# Mutating a nanobody against a Corynebacterium thioesterase family protein

The target is a thioesterase family protein from Corynebacterium.

Target sequence: MHSHPKIGDTVEHVYTVRNDKMVPDLFPESEEYRAMPRVFATGFMVGLLEWAAINALKPHLESSEDSLGTVVDIKHSAPTPAGATLTVTAQCVTSAPPYFEWRVTAVDGDGDVAADGLHGRNVIEVERFLRRVDAKAERLVGNS

Starting nanobody, numbered sequentially rather than by an antibody scheme: EVQLVESGGGLVQAGGSLRLSCVASGITISDRLMAWYRQPPGNERDWVATILDDGTQYADSVKGRFTVSRDNAKNTLYLQMNSLEPEDTATYYCWDQLENIWGQGTLVTVSS

Structure prediction before any mutation:
Amino acid sequence: MHSHPKIGDTVEHVYTVRNDKMVPDLFPESEEYRAMPRVFATGFMVGLLEWAAINALKPHLESSEDSLGTVVDIKHSAPTPAGATLTVTAQCVTSAPPYFEWRVTAVDGDGDVAADGLHGRNVIEVERFLRRVDAKAERLVGNS
Amino acid sequence: EVQLVESGGGLVQAGGSLRLSCVASGITISDRLMAWYRQPPGNERDWVATILDDGTQYADSVKGRFTVSRDNAKNTLYLQMNSLEPEDTATYYCWDQLENIWGQGTLVTVSS
């Protein structure tokens, strides 16, 4: 990293919930999920909160670097329909390179808090990381 | 219960060296993200160094002078501090990211 976020640094990310991000869309192969109500899925909400933190890190990364989510500690407390807009705020609360953590909050157009919590990410060297993943894939998918 | 206990602080002259230790109990420190922070008198706690797996990172103000390491057999994190400056005077804390716990700190005073 050529720089890093500091505690208190805040970014904002605005997202209009797409029709293909509903609970039934999370695991299309699952009969159980396909039968569930159509509201913005908790799994996609986690991704949205991560996205704000990804944006917070992006300006600090070298071209060989990226980040991966490591901590997800959130409450998803209000439903969001397709077409509604969420404003996500990510405020840095921990800065210990290569680890960073944000308070992440999603608020809708009514001012309701849809999600709030903590999200942690590690910065990695992509090529080195992918070599570790490939080695693990050989152990788990390729047999002894 | 998880505990981190720092030691090795004290008074040292500028240009000197000191090694801090952080002994962990209730966790195994190998392969964890752990860090050293410091709190200068009257100031906020500042990040100093991080260790994760075999990787280490350092604040610009200490790079080249400080080295973080761990001894898995002793379940201990170290901070080797060389070429100490008066600006390095602080209470030093170790931190475990996964449990989000801190030690009680060890005071380092660097005299000019």

All structures and binding outcomes here come from computation, not from measurement.

## Round 1: L52W and D53Y

The L52W, D53Y variant is predicted to gain a great deal of affinity over the starting design. Both positions sit in the binder's CDR2. Leu52 only grazes the target's Pro98 and Asn122, whereas Trp52 packs against Pro98. Asp53 has no steady partner, whereas Tyr53 lies against Arg132 on a target helix. Nearby, the binder's Asp54 gains packing and a salt bridge with target Arg128, while its Gln57 loses contact with Pro98.

Aromatic faces suit both proline rings and the flat end of arginine, so either mutation could be helping. The pair is carried forward as the incumbent, the best design so far.

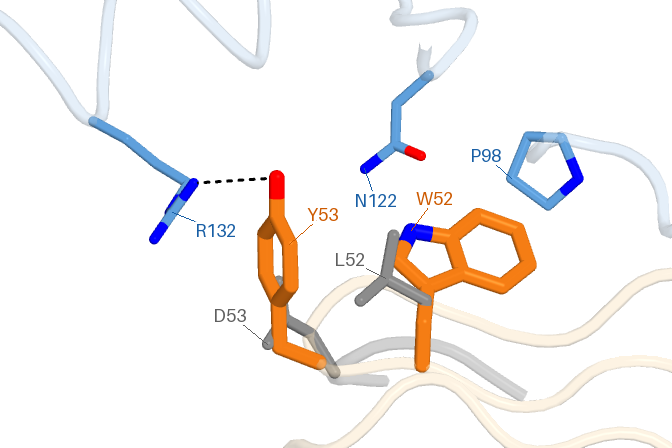
L52W and D53Y, with old side chains in gray, new ones in orange, and the target's Pro98, Asn122 and Arg132 in blue. Throughout, dashed lines are the polar contacts of just the one model drawn; the text goes by what most predictions agree on, which may be fewer bonds.

## Round 2: G55M

The model suggests that G55M leaves affinity about where it was. Gly55 in CDR2 has no lasting contact with the target. Met55 reaches target Arg128, but the binder's Asp54 stops packing against that same arginine. One contact seems simply to replace another, and the incumbent stays.

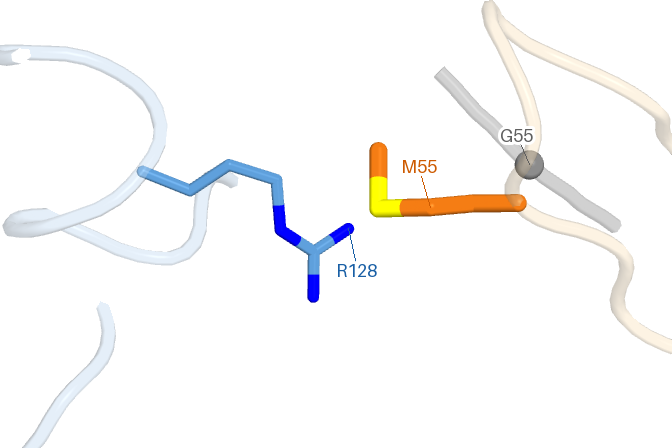
G55M beside the target's Arg128.

## Round 3: T50R and Y53I

For T50R with Y53I, predicted binding worsens sharply. In the incumbent, Thr50 of CDR2 hydrogen-bonds to the backbone of target Pro97 and rests against Pro98, while Tyr53 meets target Arg132. The variant cannot be placed reliably on the target, so its contacts are unknown. Arginine may be too long for a spot so near the target backbone, and isoleucine gives up an aromatic face. Neither mutation is kept.

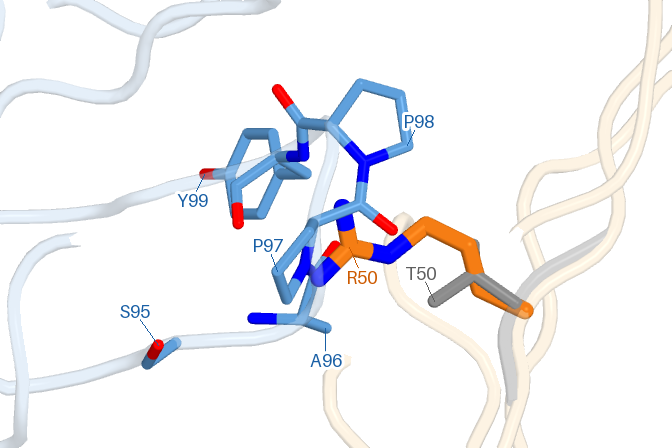
T50R laid onto the earlier design's pose, with target residues Ser95 through Tyr99.

## Round 4: D54S

The D54S variant loses much of its predicted affinity. The binder's Asp54 packs against target Arg128 and forms a salt bridge with it, and with serine there the model finds no convincing complex. Serine is shorter and uncharged, so the likely cause is the lost charge pairing. The incumbent keeps Asp54.

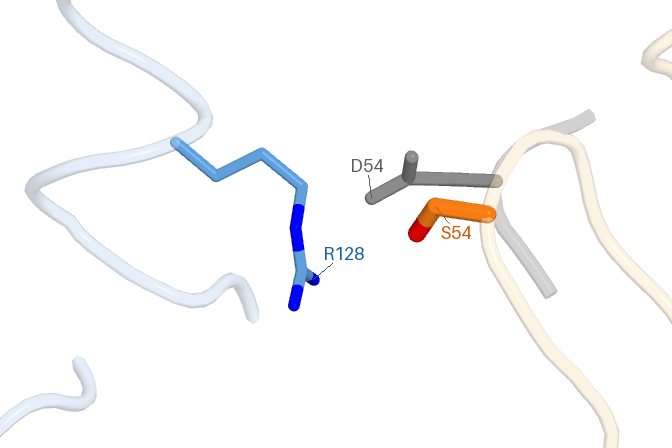
D54S beside the target's Arg128.

## Round 5: W52L and Q97Y

The model puts affinity far lower after W52L and Q97Y. The first mutation removes the tryptophan that covers target Pro98. The second replaces Gln97 in CDR3, which both hydrogen-bonds to and packs against target Tyr99. No dependable binding arrangement emerges. Leucine at 52 made only glancing contact in the starting design, and tyrosine may be too bulky at 97, but their effects cannot be separated. Both are dropped.

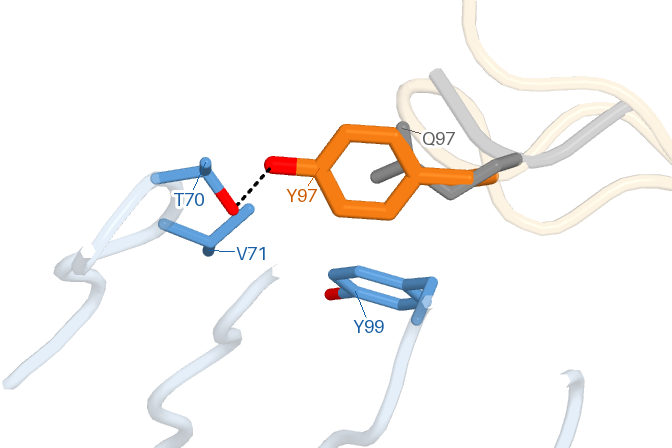
Q97Y with the target's Thr70, Val71 and Tyr99.

## Round 6: T50Y and Y53F

With T50Y and Y53F, computed binding is much worse. The incumbent uses these positions to touch the target's Pro97, Pro98 and Arg132, and the variant has no trustworthy placement. Phenylalanine preserves the ring at 53, whereas tyrosine puts a large ring where a small threonine meets the target backbone. Crowding at 50 is therefore the more plausible explanation, though this pair alone cannot show it. The incumbent is unchanged.

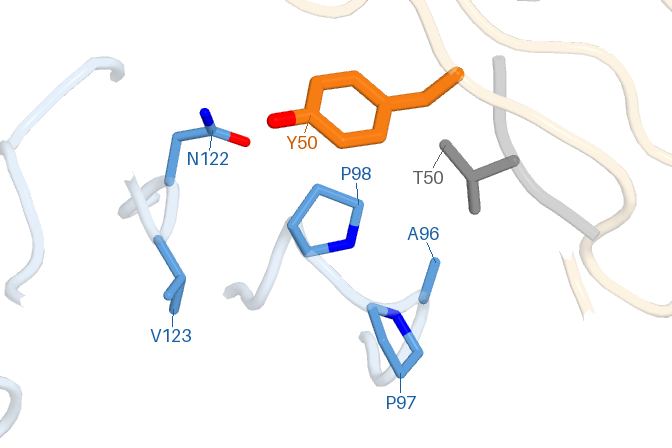
T50Y among the target's Ala96, Pro97, Pro98, Asn122 and Val123.

## Round 7: A35D

The A35D variant is expected to lose affinity heavily. Ala35, in the binder's CDR1, only brushes target Ala96, yet with aspartate the model no longer settles on a complex. A carboxylate in this largely nonpolar spot would probably shed water without finding a compensating partner. Even a residue with little contact can be hard to replace, and Ala35 stays.

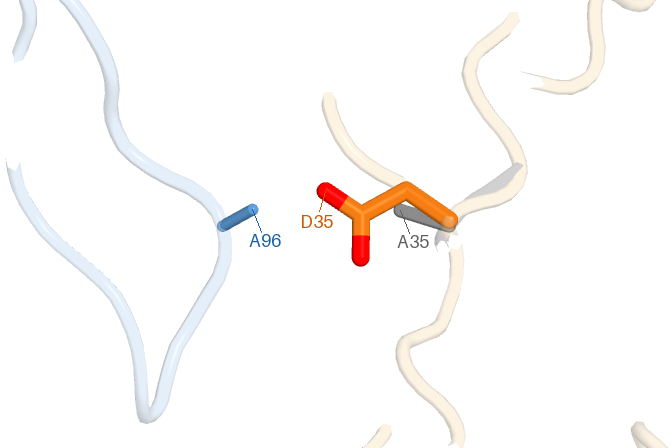
A35D superimposed on the earlier design's pose, next to target Ala96.

## Round 8: L33R and T50L

The model suggests that L33R and T50L leave affinity far below the incumbent's. Leu33 in CDR1 ordinarily packs against target Tyr99, and Thr50 bonds to the backbone of target Pro97. The variant's position on the target is uncertain. Arginine brings charge to a hydrophobic contact, while leucine at 50 adds bulk and has no hydroxyl to offer. Either could account for the loss, and neither is retained.

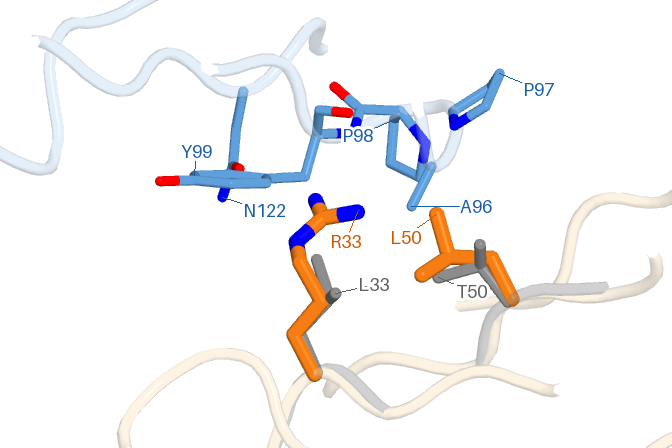
L33R and T50L laid onto the earlier design's pose, with target Ala96 through Tyr99 and Asn122.

## Round 9: D54S and Q97N

For D54S paired with Q97N, predicted binding again falls steeply. The mutations remove the charge that pairs with target Arg128 and shorten the amide side chain that reaches target Tyr99, and no reliable complex results. D54S did comparable damage alone in round 4, so this says little about asparagine at binder position 97. The incumbent stands.

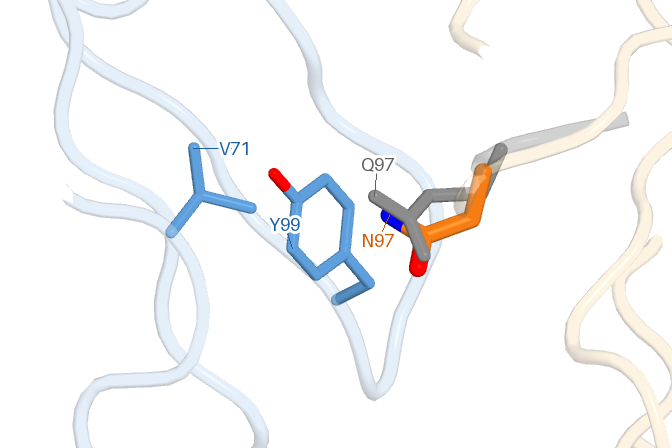
Q97N near the target's Val71 and Tyr99.

## Round 10: D54A and W95I

The D54A, W95I variant suffers a large loss of modelled affinity. Alanine cannot reproduce Asp54's salt bridge to target Arg128, and isoleucine lacks the broad ring that Trp95 of CDR3 lays against target Thr94 and Tyr99. The model cannot place this variant with confidence. Losing the charge could be enough to explain that, so the separate value of Trp95 remains open. Both mutations are discarded.

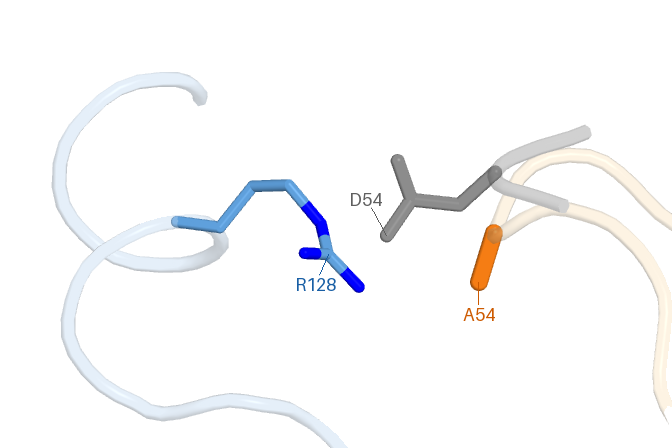
D54A overlaid on the earlier design's pose, beside target Arg128.

## Round 11: Y53N and Q97I

According to the model, Y53N and Q97I leave affinity lower than before. Asn53 barely reaches target Arg132, which Tyr53 packed against. Ile97 still touches target Tyr99 but cannot make glutamine's hydrogen bond, and the binder's Trp95 loses its own contact with Tyr99.

The binder's Asp54 does gain a salt bridge to Arg132, but apparently this does not repay the lost packing and hydrogen bond. The incumbent remains.

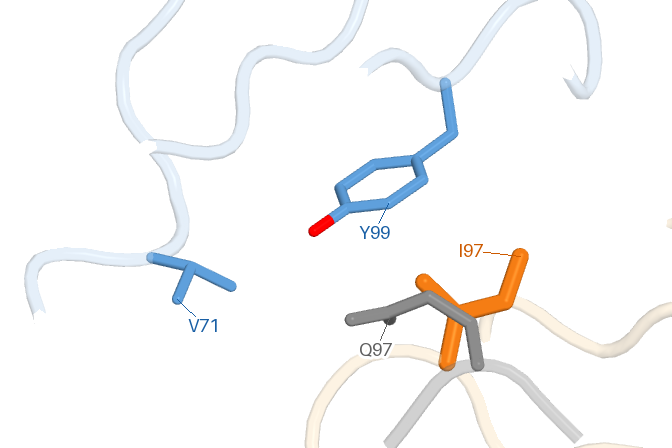
Q97I with the target's Val71 and Tyr99.

## Round 12: T50D and Y53W

With T50D and Y53W, binding is predicted to deteriorate badly. No credible complex is available to show what replaces the incumbent's contacts with target Pro97, Pro98 and Arg132. Unlike threonine, a charged aspartate cannot donate a hydrogen bond to a backbone carbonyl, and it would be repelled by one. Tryptophan at 53 is still aromatic but might be too large. Neither is carried forward.

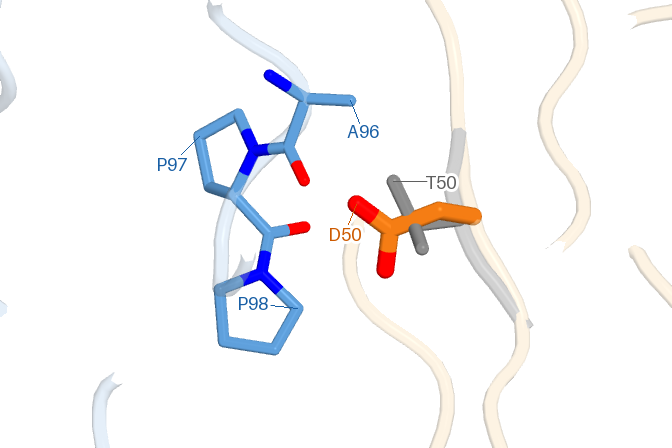
T50D laid onto the earlier design's pose, with target Ala96, Pro97 and Pro98.

## Round 13: T50S

The T50S variant gains predicted affinity. Ser50 keeps the hydrogen bond to the backbone of target Pro97 while giving up threonine's packing against Pro98. The binder's Asp54 also stops packing against target Arg128, and its Trp95 against target Thr94.

Those losses do not explain an improvement. One possibility is that the hydroxyl does the useful work and fits more comfortably without threonine's methyl group, which would agree with the poor showing of every variant carrying something larger here. T50S joins the incumbent.

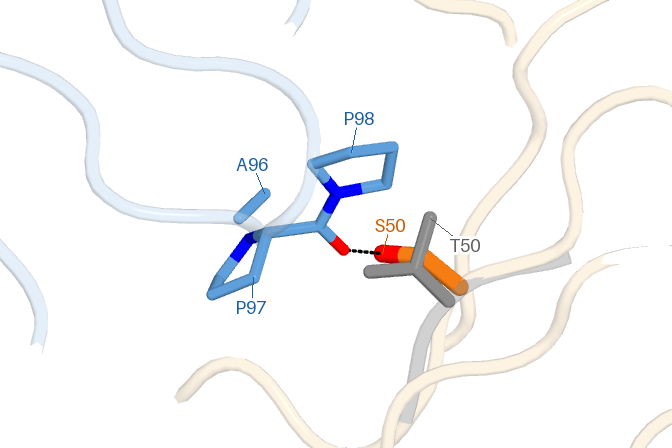
T50S beside the target's Ala96, Pro97 and Pro98.

## Round 14: S30K and G55M

The model suggests that S30K with G55M lowers affinity. Position 30 in CDR1 makes no steady target contact as either serine or lysine. Met55 again rests against target Arg128, where glycine had no partner. G55M alone was about neutral on an earlier incumbent, and the contacts do not reveal why this pair does worse. The pair is set aside.

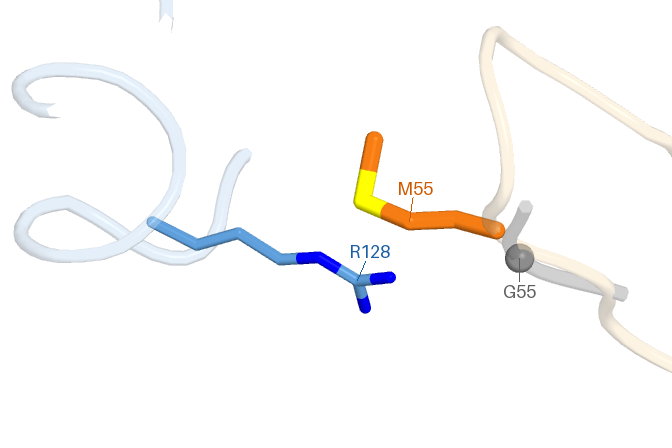
G55M next to the target's Arg128.

## Round 15: S50V and Q97I

For S50V with Q97I, computed binding worsens greatly. Valine has no hydroxyl to continue Ser50's bond to the backbone of target Pro97, and isoleucine replaces a glutamine that packs against target Tyr99. The model finds no secure way to seat this variant. Since a design carrying Q97I still formed a defined complex in round 11, suspicion leans toward S50V, although the backgrounds differ. The incumbent keeps Ser50 and Gln97.

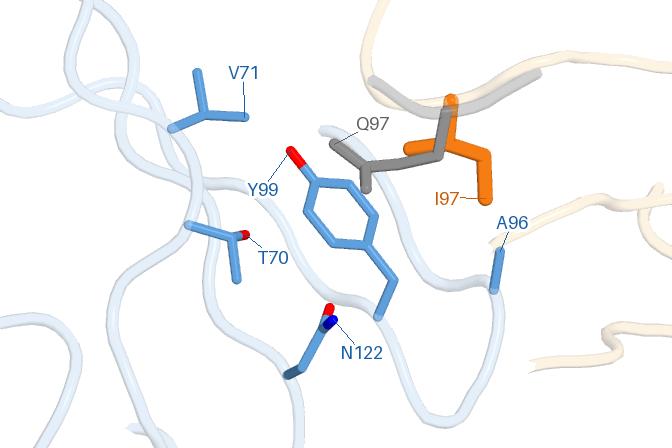
Q97I superimposed on the earlier design's pose, with target Thr70, Val71, Ala96, Tyr99 and Asn122.

## Round 16: S30K and Q57W

The S30K, Q57W variant is predicted to gain affinity. In CDR2, Gln57 touches only target Pro97, whereas Trp57 spans both Pro97 and Pro98. A broad indole ring is a natural match for adjacent prolines. The binder's Lys30 still has no steady partner, so the contacts point to Trp57, though no variant tests it alone. Both mutations enter the incumbent.

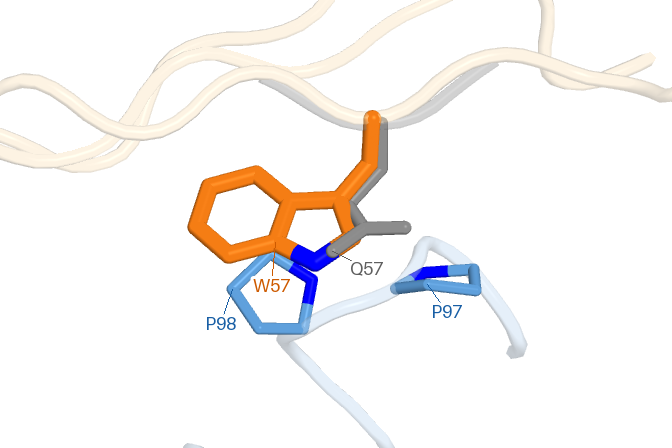
Q57W with the target's Pro97 and Pro98.

## Round 17: Y53F

The model suggests that Y53F leaves affinity essentially unchanged. The binder's Phe53 packs against target Arg132 just as Tyr53 does, which implies that the ring matters more than the hydroxyl. It also strengthens the case that T50Y caused the loss in round 6. The incumbent retains Tyr53.

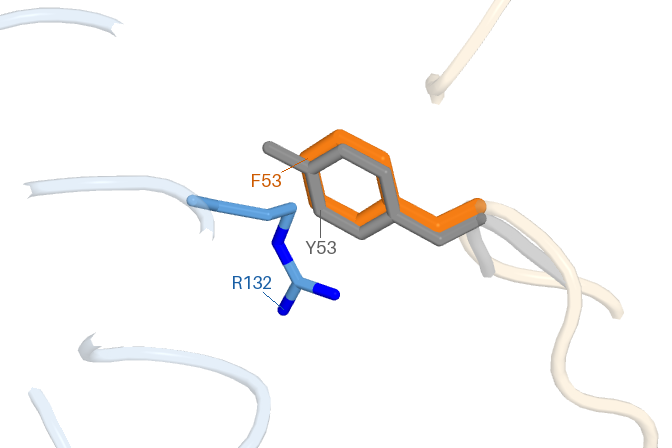
Y53F beside the target's Arg132.

## The final design

The best design is the incumbent from round 16, carrying S30K, T50S, L52W, D53Y and Q57W. It is predicted to bind far better than the starting nanobody, and its interface is modelled with confidence.

Final sequence: EVQLVESGGGLVQAGGSLRLSCVASGITIKDRLMAWYRQPPGNERDWVASIWYDGTWYADSVKGRFTVSRDNAKNTLYLQMNSLEPEDTATYYCWDQLENIWGQGTLVTVSS

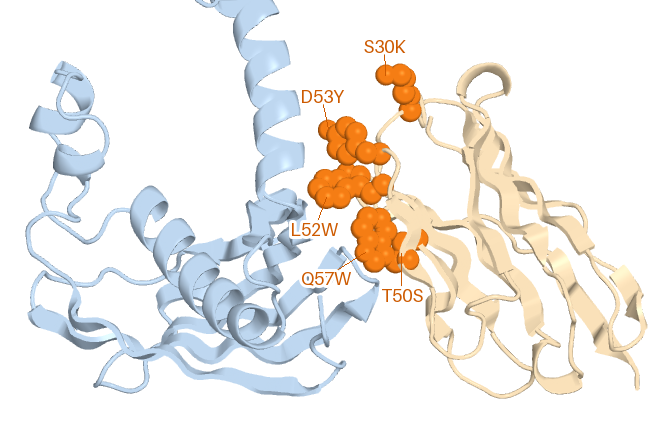
The whole final complex, with the target in pale blue, the binder in pale orange and the side chains that differ from the start as orange spheres.

## What this target wants from a binder

The predictions favor aromatic and nonpolar side chains around the target's stretch from Ala96 to Tyr99. The binder's framework Trp47 covers Ala96 and Pro97, its Trp57 covers both prolines, and its Trp52 meets Pro98 along with target Asn122 and Ile124. The binder's Leu33, Trp95 and Gln97 gather around target Tyr99. Every variant that changes one of those three fares worse, though always with a second mutation present.

At binder position 50, the predictions favor a small hydroxyl side chain that bonds to the backbone of target Pro97, with serine ahead of threonine. Facing the target helix, they favor tyrosine or phenylalanine at binder position 53, against Arg132, and aspartate at 54. The aspartate's salt bridge to target Arg128 appears in earlier incumbents but is not among the final design's contacts, so the case for keeping it rests mainly on round 4.

The predictions argue against aspartate at binder position 35 and against removing the charge at 54. On the evidence of paired mutations, bulky, charged or purely hydrophobic residues at 50 are also best avoided. Methionine at 55 adds a contact but brings no predicted benefit.